Designing a nanobody against a Roadblock/LAMTOR2 domain

A lysine stands among the leucines and valines of one helix, a positive charge on a largely greasy surface. It belongs to our target, a Roadblock/LAMTOR2 domain-containing protein from Candidatus Thorarchaeota.

The target sequence is: MDATIDNEWRMLYANNPKIQAFAVLKDGEVIWVTENFHGLVDSASDLAEATTSMREKIEINSVAYKRVASSPETLIATADNNQGHLLMALVEGSIWVVAWATHDSIPELTVLDLSKTAVQLIHRL

The starting nanobody is: QVQLQESGGGLVQAGGSLRLSCAASGSIGRIYFMGWYRQAPGKQREFVAISYGSGTFYAGSVKGRFTISRDNAKNTVYLQMNSLEPEDTAVYYCNVFTGKGDYWGQGTQVTVSA

Modelled complex:
Amino acid sequence: MDATIDNEWRMLYANNPKIQAFAVLKDGEVIWVTENFHGLVDSASDLAEATTSMREKIEINSVAYKRVASSPETLIATADNNQGHLLMALVEGSIWVVAWATHDSIPELTVLDLSKTAVQLIHRL
Amino acid sequence: QVQLQESGGGLVQAGGSLRLSCAASGSIGRIYFMGWYRQAPGKQREFVAISYGSGTFYAGSVKGRFTISRDNAKNTVYLQMNSLEPEDTAVYYCNVFTGKGDYWGQGTQVTVSA
């Protein structure tokens, strides 16, 4: 499991290095996270709820992200003051991948890269 | 193996319309993404439009003018291109993503004359 996720993260970063942090959520809990994204742990249940709610703001490590777009399979939220983008993509069921990307990334294209990583994890977690 | 058959390219005057089609066949399994990229002479291949799950995404330069759609029964994606401009001139590539990775068509030329 951990080696599988680590390999997919490394491939994602190699393809899009503006994505600088990555995590996997299952049942509203972090099951894998990059060292630089541990602040996500306290917000994991709120992130899981945001995938099914009308919540407009998501707070992680004292940074507020405003929901820009979402679908049943994706979520895009953007922070003010060039503090980046929060991106989510559905693996399956209650399993989501979460990423943070630099402010100069294009979030619609970045979430597609993340979604491909999510697809690669189907039935492997 | 996945094979992609593109059609619908050609020469058109500015302001005109074209509809591109791309059918996927072979040992495809499940298709997660179907979409279109393009490459103009001397430029890098760029994203145009993609269909994923219940959503669609468009490049800013084509939003409002181009419409992507799918026929899942035929494993076919379409790109309706309206209000074409000379800067839309490019080779258009069909892209399909499965659990085994990305597959690309050979491309179809679209030329928009003034």

All structures here are computed, and each mutation's effect is inferred from the modelled complex rather than measured. Numbering runs sequentially along each chain, not by an antibody scheme.

That lysine, Lys116, initially meets the binder's Phe33, Phe97 and Asp102. Each design mutates the binder's parent sequence, meaning the best so far.

Problem: What does F97N do in CDR3?

Solution: It is predicted to destabilize the complex greatly. Phe97 rests against target Lys116 and Val119, whereas asparagine yields no reliable binding mode. A small polar amide probably cannot replace the ring's nonpolar surface.

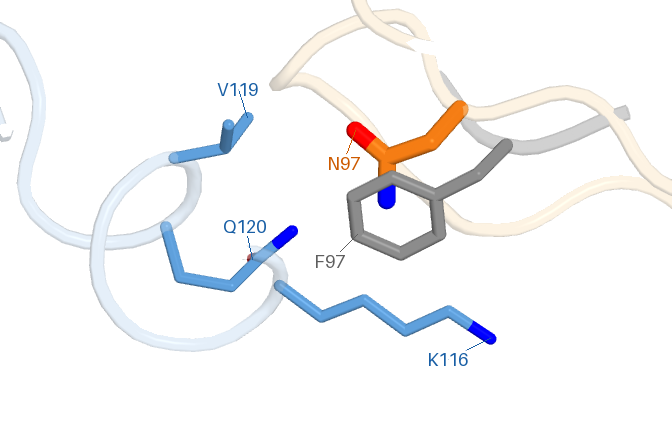
F97N beside target Lys116, Val119 and Gln120, with the old side chain gray, the new one orange and target residues blue. These views use one predicted model apiece and draw its polar contacts as dashes; the description keeps to bonds found in a majority of the models.

Problem: How does F97M+D102P fare in CDR3?

Solution: The modelled interface deteriorates sharply, and the binder cannot be placed with confidence. Both the ring and Asp102's salt bridge to target Lys116 are removed, so methionine cannot be judged alone.

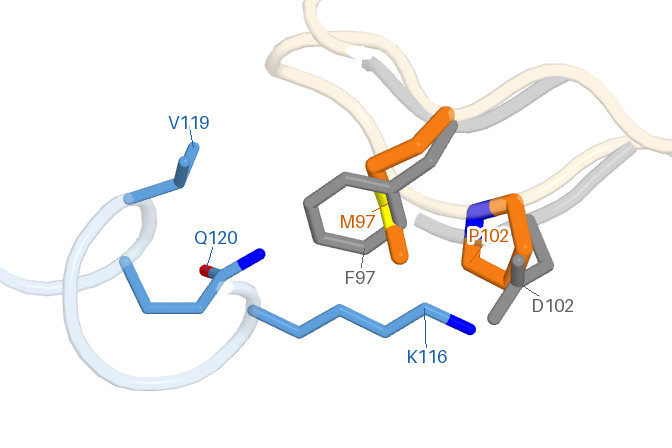
F97M+D102P laid onto the parent's pose, near target Lys116, Val119 and Gln120.

Problem: What about F33S+F97E, in CDR1 and CDR3?

Solution: This pair is expected to hurt badly, and leaves the pose uncertain. The two rings cover target Leu112, Ser115, Lys116 and Val119; polar replacements presumably cover that helix poorly.

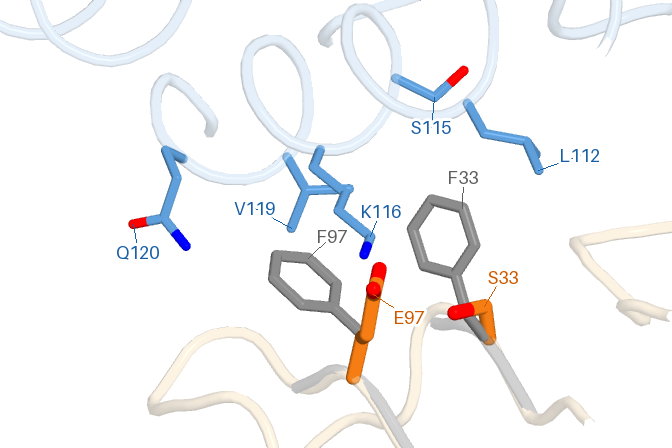
F33S+F97E laid onto the parent's pose, near target Leu112, Ser115, Lys116 and Val119.

Problem: What follows from I50M+G55A in CDR2?

Solution: The modelled interface improves. Met50 keeps isoleucine's contact with target Leu112, while Ala55 grazes target Ser71 and Thr74, where glycine had no steady partner. A snugger fit is plausible, though neither mutation can take sole credit. Both enter the parent sequence.

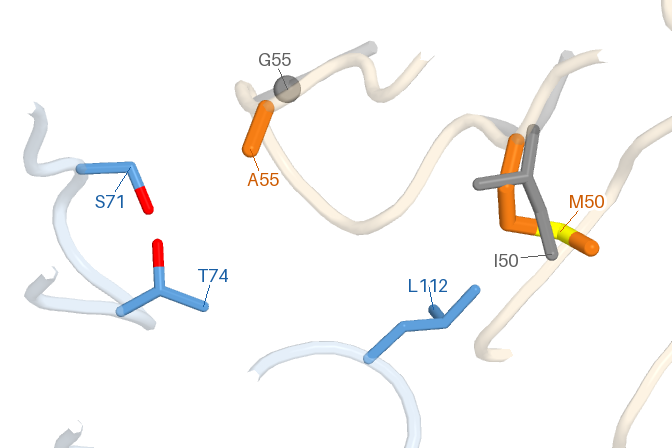
I50M+G55A with target Ser71, Thr74 and Leu112.

Problem: How does CDR3 respond to F97E+G99F?

Solution: The pair is predicted to destabilize the complex. Glu97 forms a salt bridge with target Lys116, but Asp102 loses its own, and position 97 no longer covers target Val119. Phe99, like glycine, only brushes that valine. Swapping salt bridges apparently does not repay the lost packing.

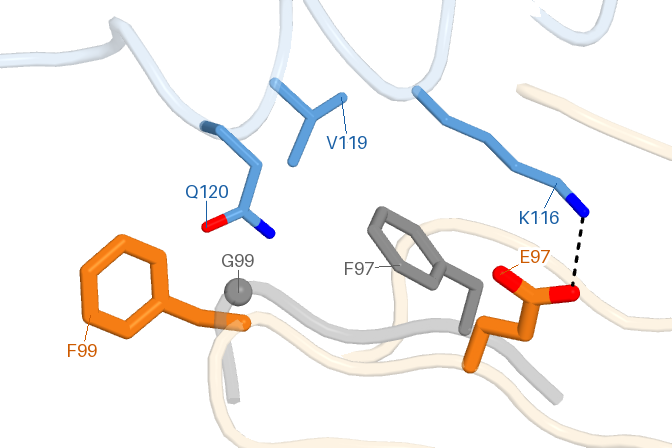
F97E+G99F with target Lys116, Val119 and Gln120.

Problem: And G99I alone?

Solution: The modelled interface is essentially unchanged. Isoleucine skims target Val119 and Gln120 just as glycine does, so its bulk seems to find little use. The parent sequence keeps glycine.

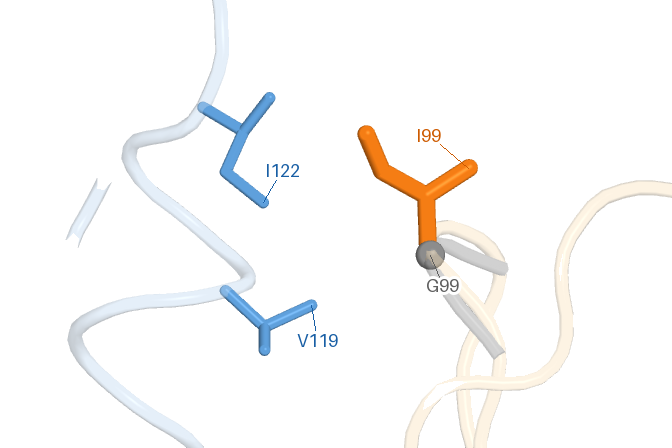
G99I with target Val119 and Ile122.

Problem: What comes of F33L+G99R?

Solution: Together they are expected to help. Of the target residues Phe33 covered, Leu33 retains only Lys116. Arg99, however, lies against target Ile122 and hydrogen-bonds to its backbone, while its own backbone bonds to target Gln120. Binder Phe57 also reaches target Thr74. These gains may outweigh Arg99's closeness to the positive target Arg124. Both mutations are carried forward.

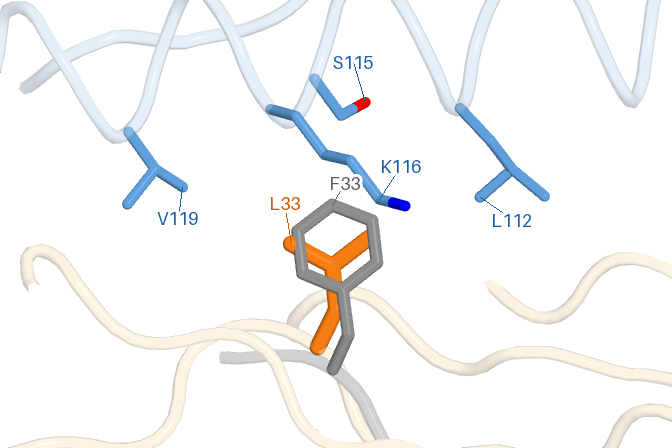
F33L with target Leu112, Ser115, Lys116 and Val119.

Problem: What does Y32R do in CDR1?

Solution: It is predicted to stabilize the complex. Tyr32 leans on target Val119 and Ile122; arginine instead hydrogen-bonds to the backbone of target Leu90 and Val91. Its long side chain and hydrogen-bond donors seem suited to the carbonyls of this strand. Leu33 also settles onto target Leu112 and Ser115, although Arg99 loses its bond to Gln120. Arg32 joins the parent sequence.

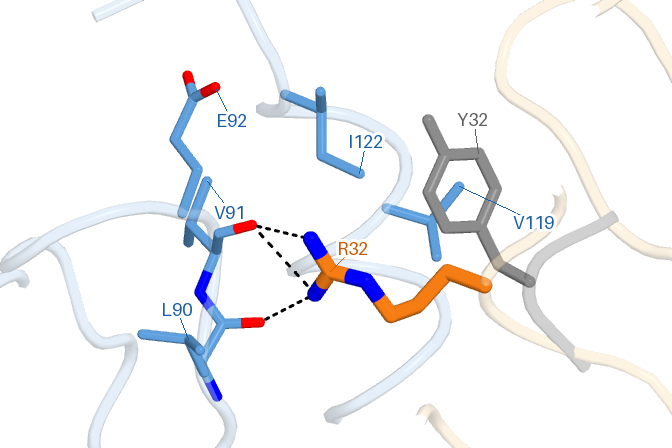
Y32R with target Leu90, Val91, Val119 and Ile122.

Problem: How does A55D fare in CDR2?

Solution: The modelled interface deteriorates greatly. Ala55 simply rests on target Thr74. Aspartate adds hydrogen bonds to target Ser71, Glu73 and Thr74, but brings its negative charge close to Glu73, and binder Lys63 loses a salt bridge with target Glu108. Repulsion and the cost of shedding water likely exceed what the new bonds provide.

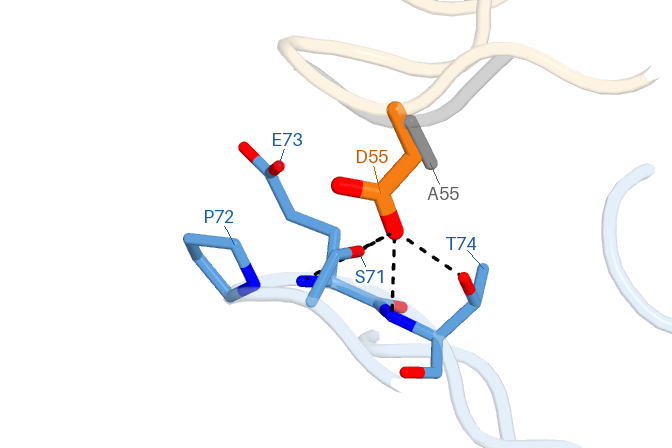
A55D with target Ser71, Pro72, Glu73 and Thr74.

Problem: What about S54P+F97Y, in CDR2 and CDR3?

Solution: They are expected to hurt substantially. Ser54 hydrogen-bonds to target Glu73 through both backbone and side chain; proline can donate neither bond and merely touches Pro72 and Glu73. Tyr97 still covers target Lys116 and Val119 and adds a bond to Gln120. Proline is the likelier culprit, though it is not tested alone.

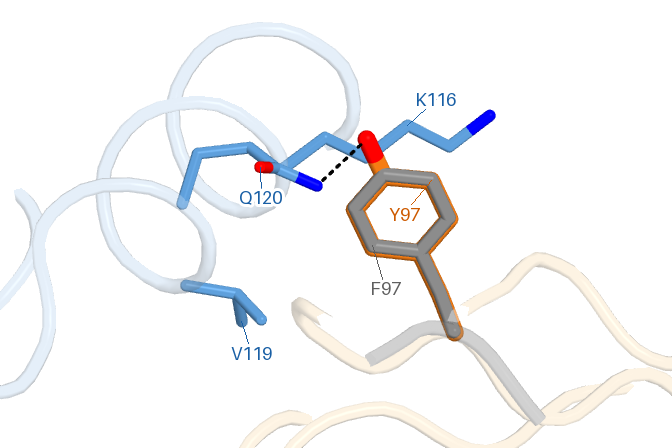
F97Y with target Lys116, Val119 and Gln120.

Problem: What happens with Y52R in CDR2?

Solution: The modelled interface deteriorates. Arginine preserves Tyr52's hydrogen bond to the target Leu90 backbone, but gives up its packing against target Glu73, Thr74, Ser115 and Val119. Binder Arg32 loses its backbone partners too. The ring appears to fill this space as a flexible chain cannot.

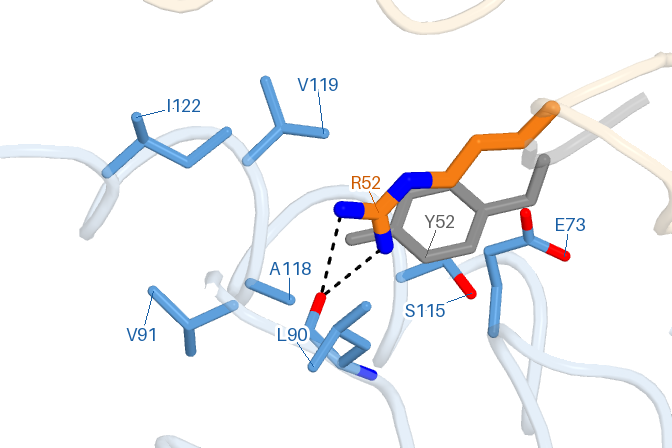
Y52R with target Glu73, Leu90, Ser115 and Val119.

Problem: What is the effect of L33W in CDR1?

Solution: It is predicted to destabilize the complex severely, leaving no dependable pose. Leu33 fits against target Leu112, Ser115 and Lys116. Phenylalanine has also been accommodated here, so tryptophan may simply be too large.

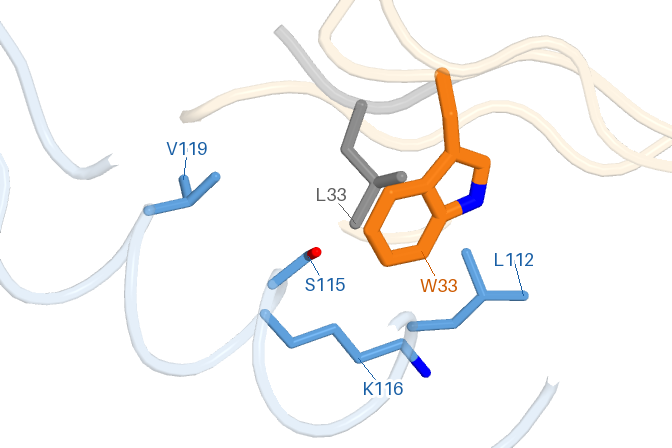
L33W with target Leu112, Ser115, Lys116 and Val119.

Problem: How does R32F+Y52K compare with the parent sequence?

Solution: It is expected to hurt. Phe32 lies on target Val119 and Ile122, abandoning arginine's backbone bonds. Lys52 gains a salt bridge to target Glu73 and a hydrogen bond to Ser115, but loses tyrosine's hold on Leu90 and Val119. The new charge pair apparently cannot make up for releasing the strand.

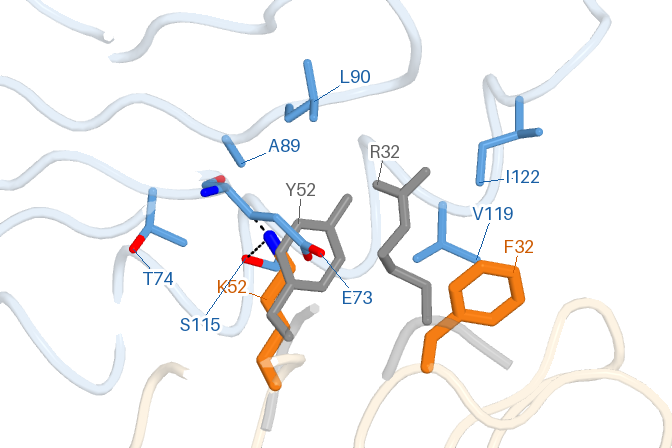
R32F+Y52K with target Glu73, Leu90, Ser115, Val119 and Ile122.

Problem: And R32I+Y52T?

Solution: The modelled interface deteriorates drastically, with no trustworthy placement of the binder. These short, branched side chains probably cannot reach the target backbone around Leu90 that both Arg32 and Tyr52 engage.

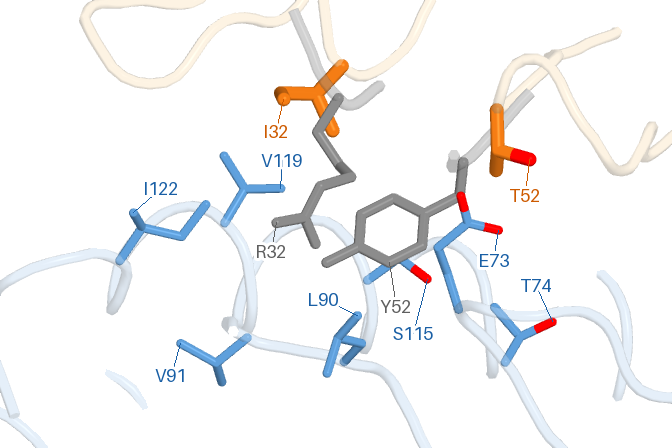
R32I+Y52T with target Glu73, Thr74, Leu90, Val91 and Val119.

Problem: What does F57Y do in CDR2?

Solution: It is expected to help. The ring keeps its contacts with target Thr74, Ile76, Glu108 and Val111 and extends to Ala69, while the hydroxyl hydrogen-bonds to Thr74. Adding that bond with the ring's packing intact seems to outweigh losing the salt bridge between binder Lys63 and target Glu108. Tyr57 is retained.

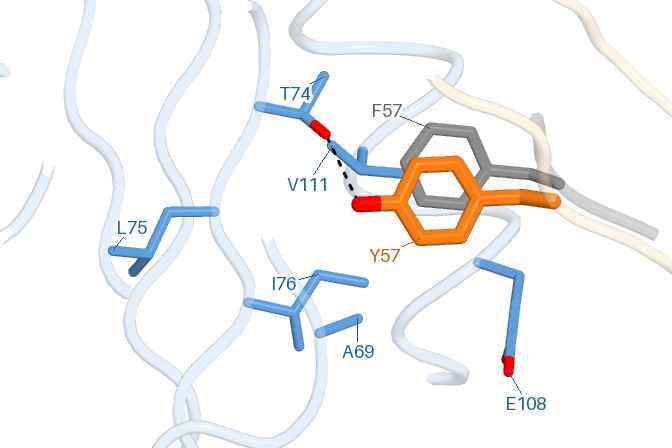
F57Y with target Ala69, Thr74, Ile76, Glu108 and Val111.

Problem: What results from R32Y+R99G, which restores two starting residues?

Solution: The pair is predicted to destabilize the complex strongly. Tyr32 returns to target Val119 and Ile122, and both positions 32 and 52 lose their bonds to the strand backbone. Gly99 hydrogen-bonds to target Gln120 but lacks arginine's packing along Gln120, Ile122 and Arg124. Asp102's recovered salt bridge with target Lys116 apparently does not compensate.

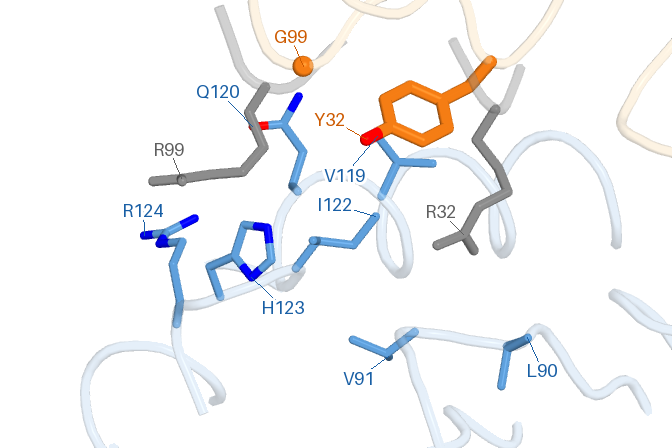
R32Y+R99G with target Leu90, Val91, Gln120, Ile122 and Arg124.

The best design overall carries Y32R+F33L+I50M+G55A+F57Y+G99R. Its interface is modelled with confidence and is predicted to be far better than the starting one.

Its sequence is: QVQLQESGGGLVQAGGSLRLSCAASGSIGRIRLMGWYRQAPGKQREFVAMSYGSATYYAGSVKGRFTISRDNAKNTVYLQMNSLEPEDTAVYYCNVFTRKGDYWGQGTQVTVSA

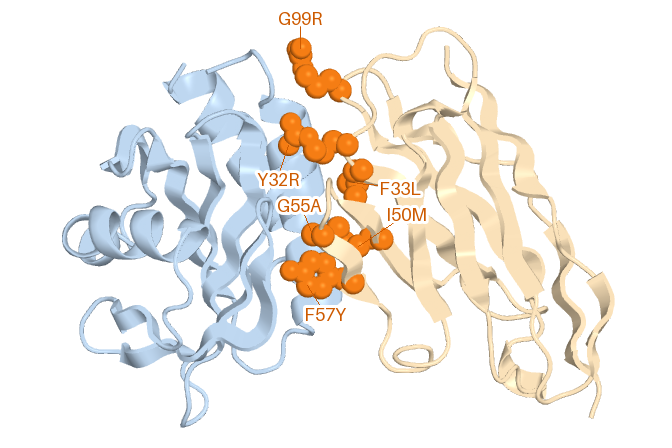
The final complex, with the target pale blue, the binder pale orange and side chains that differ from the start as orange spheres.

What, then, does this target want? Along its helix, from Leu109 to Val119, the predictions favor nonpolar cover from binder Phe47, Met50, a moderately sized Leu33 and the ring of Phe97. At its strands they favor hydrogen-bond donors with reach: binder Arg32 and Tyr52 for the Leu90 backbone, and Tyr57 for Thr74. Beside target Glu73 they favor small, uncharged residues, the binder's hydrogen-bonding Ser54 and Ala55. Arginine at binder position 99, lying along target Ile122, also appears useful, though it is never tested alone.

The predictions disfavor a negative charge at binder position 55, tryptophan at 33, probably proline at 54, and losing the rings at 52 or 97. Even at the target's lysine, they favor nonpolar packing over a new salt bridge.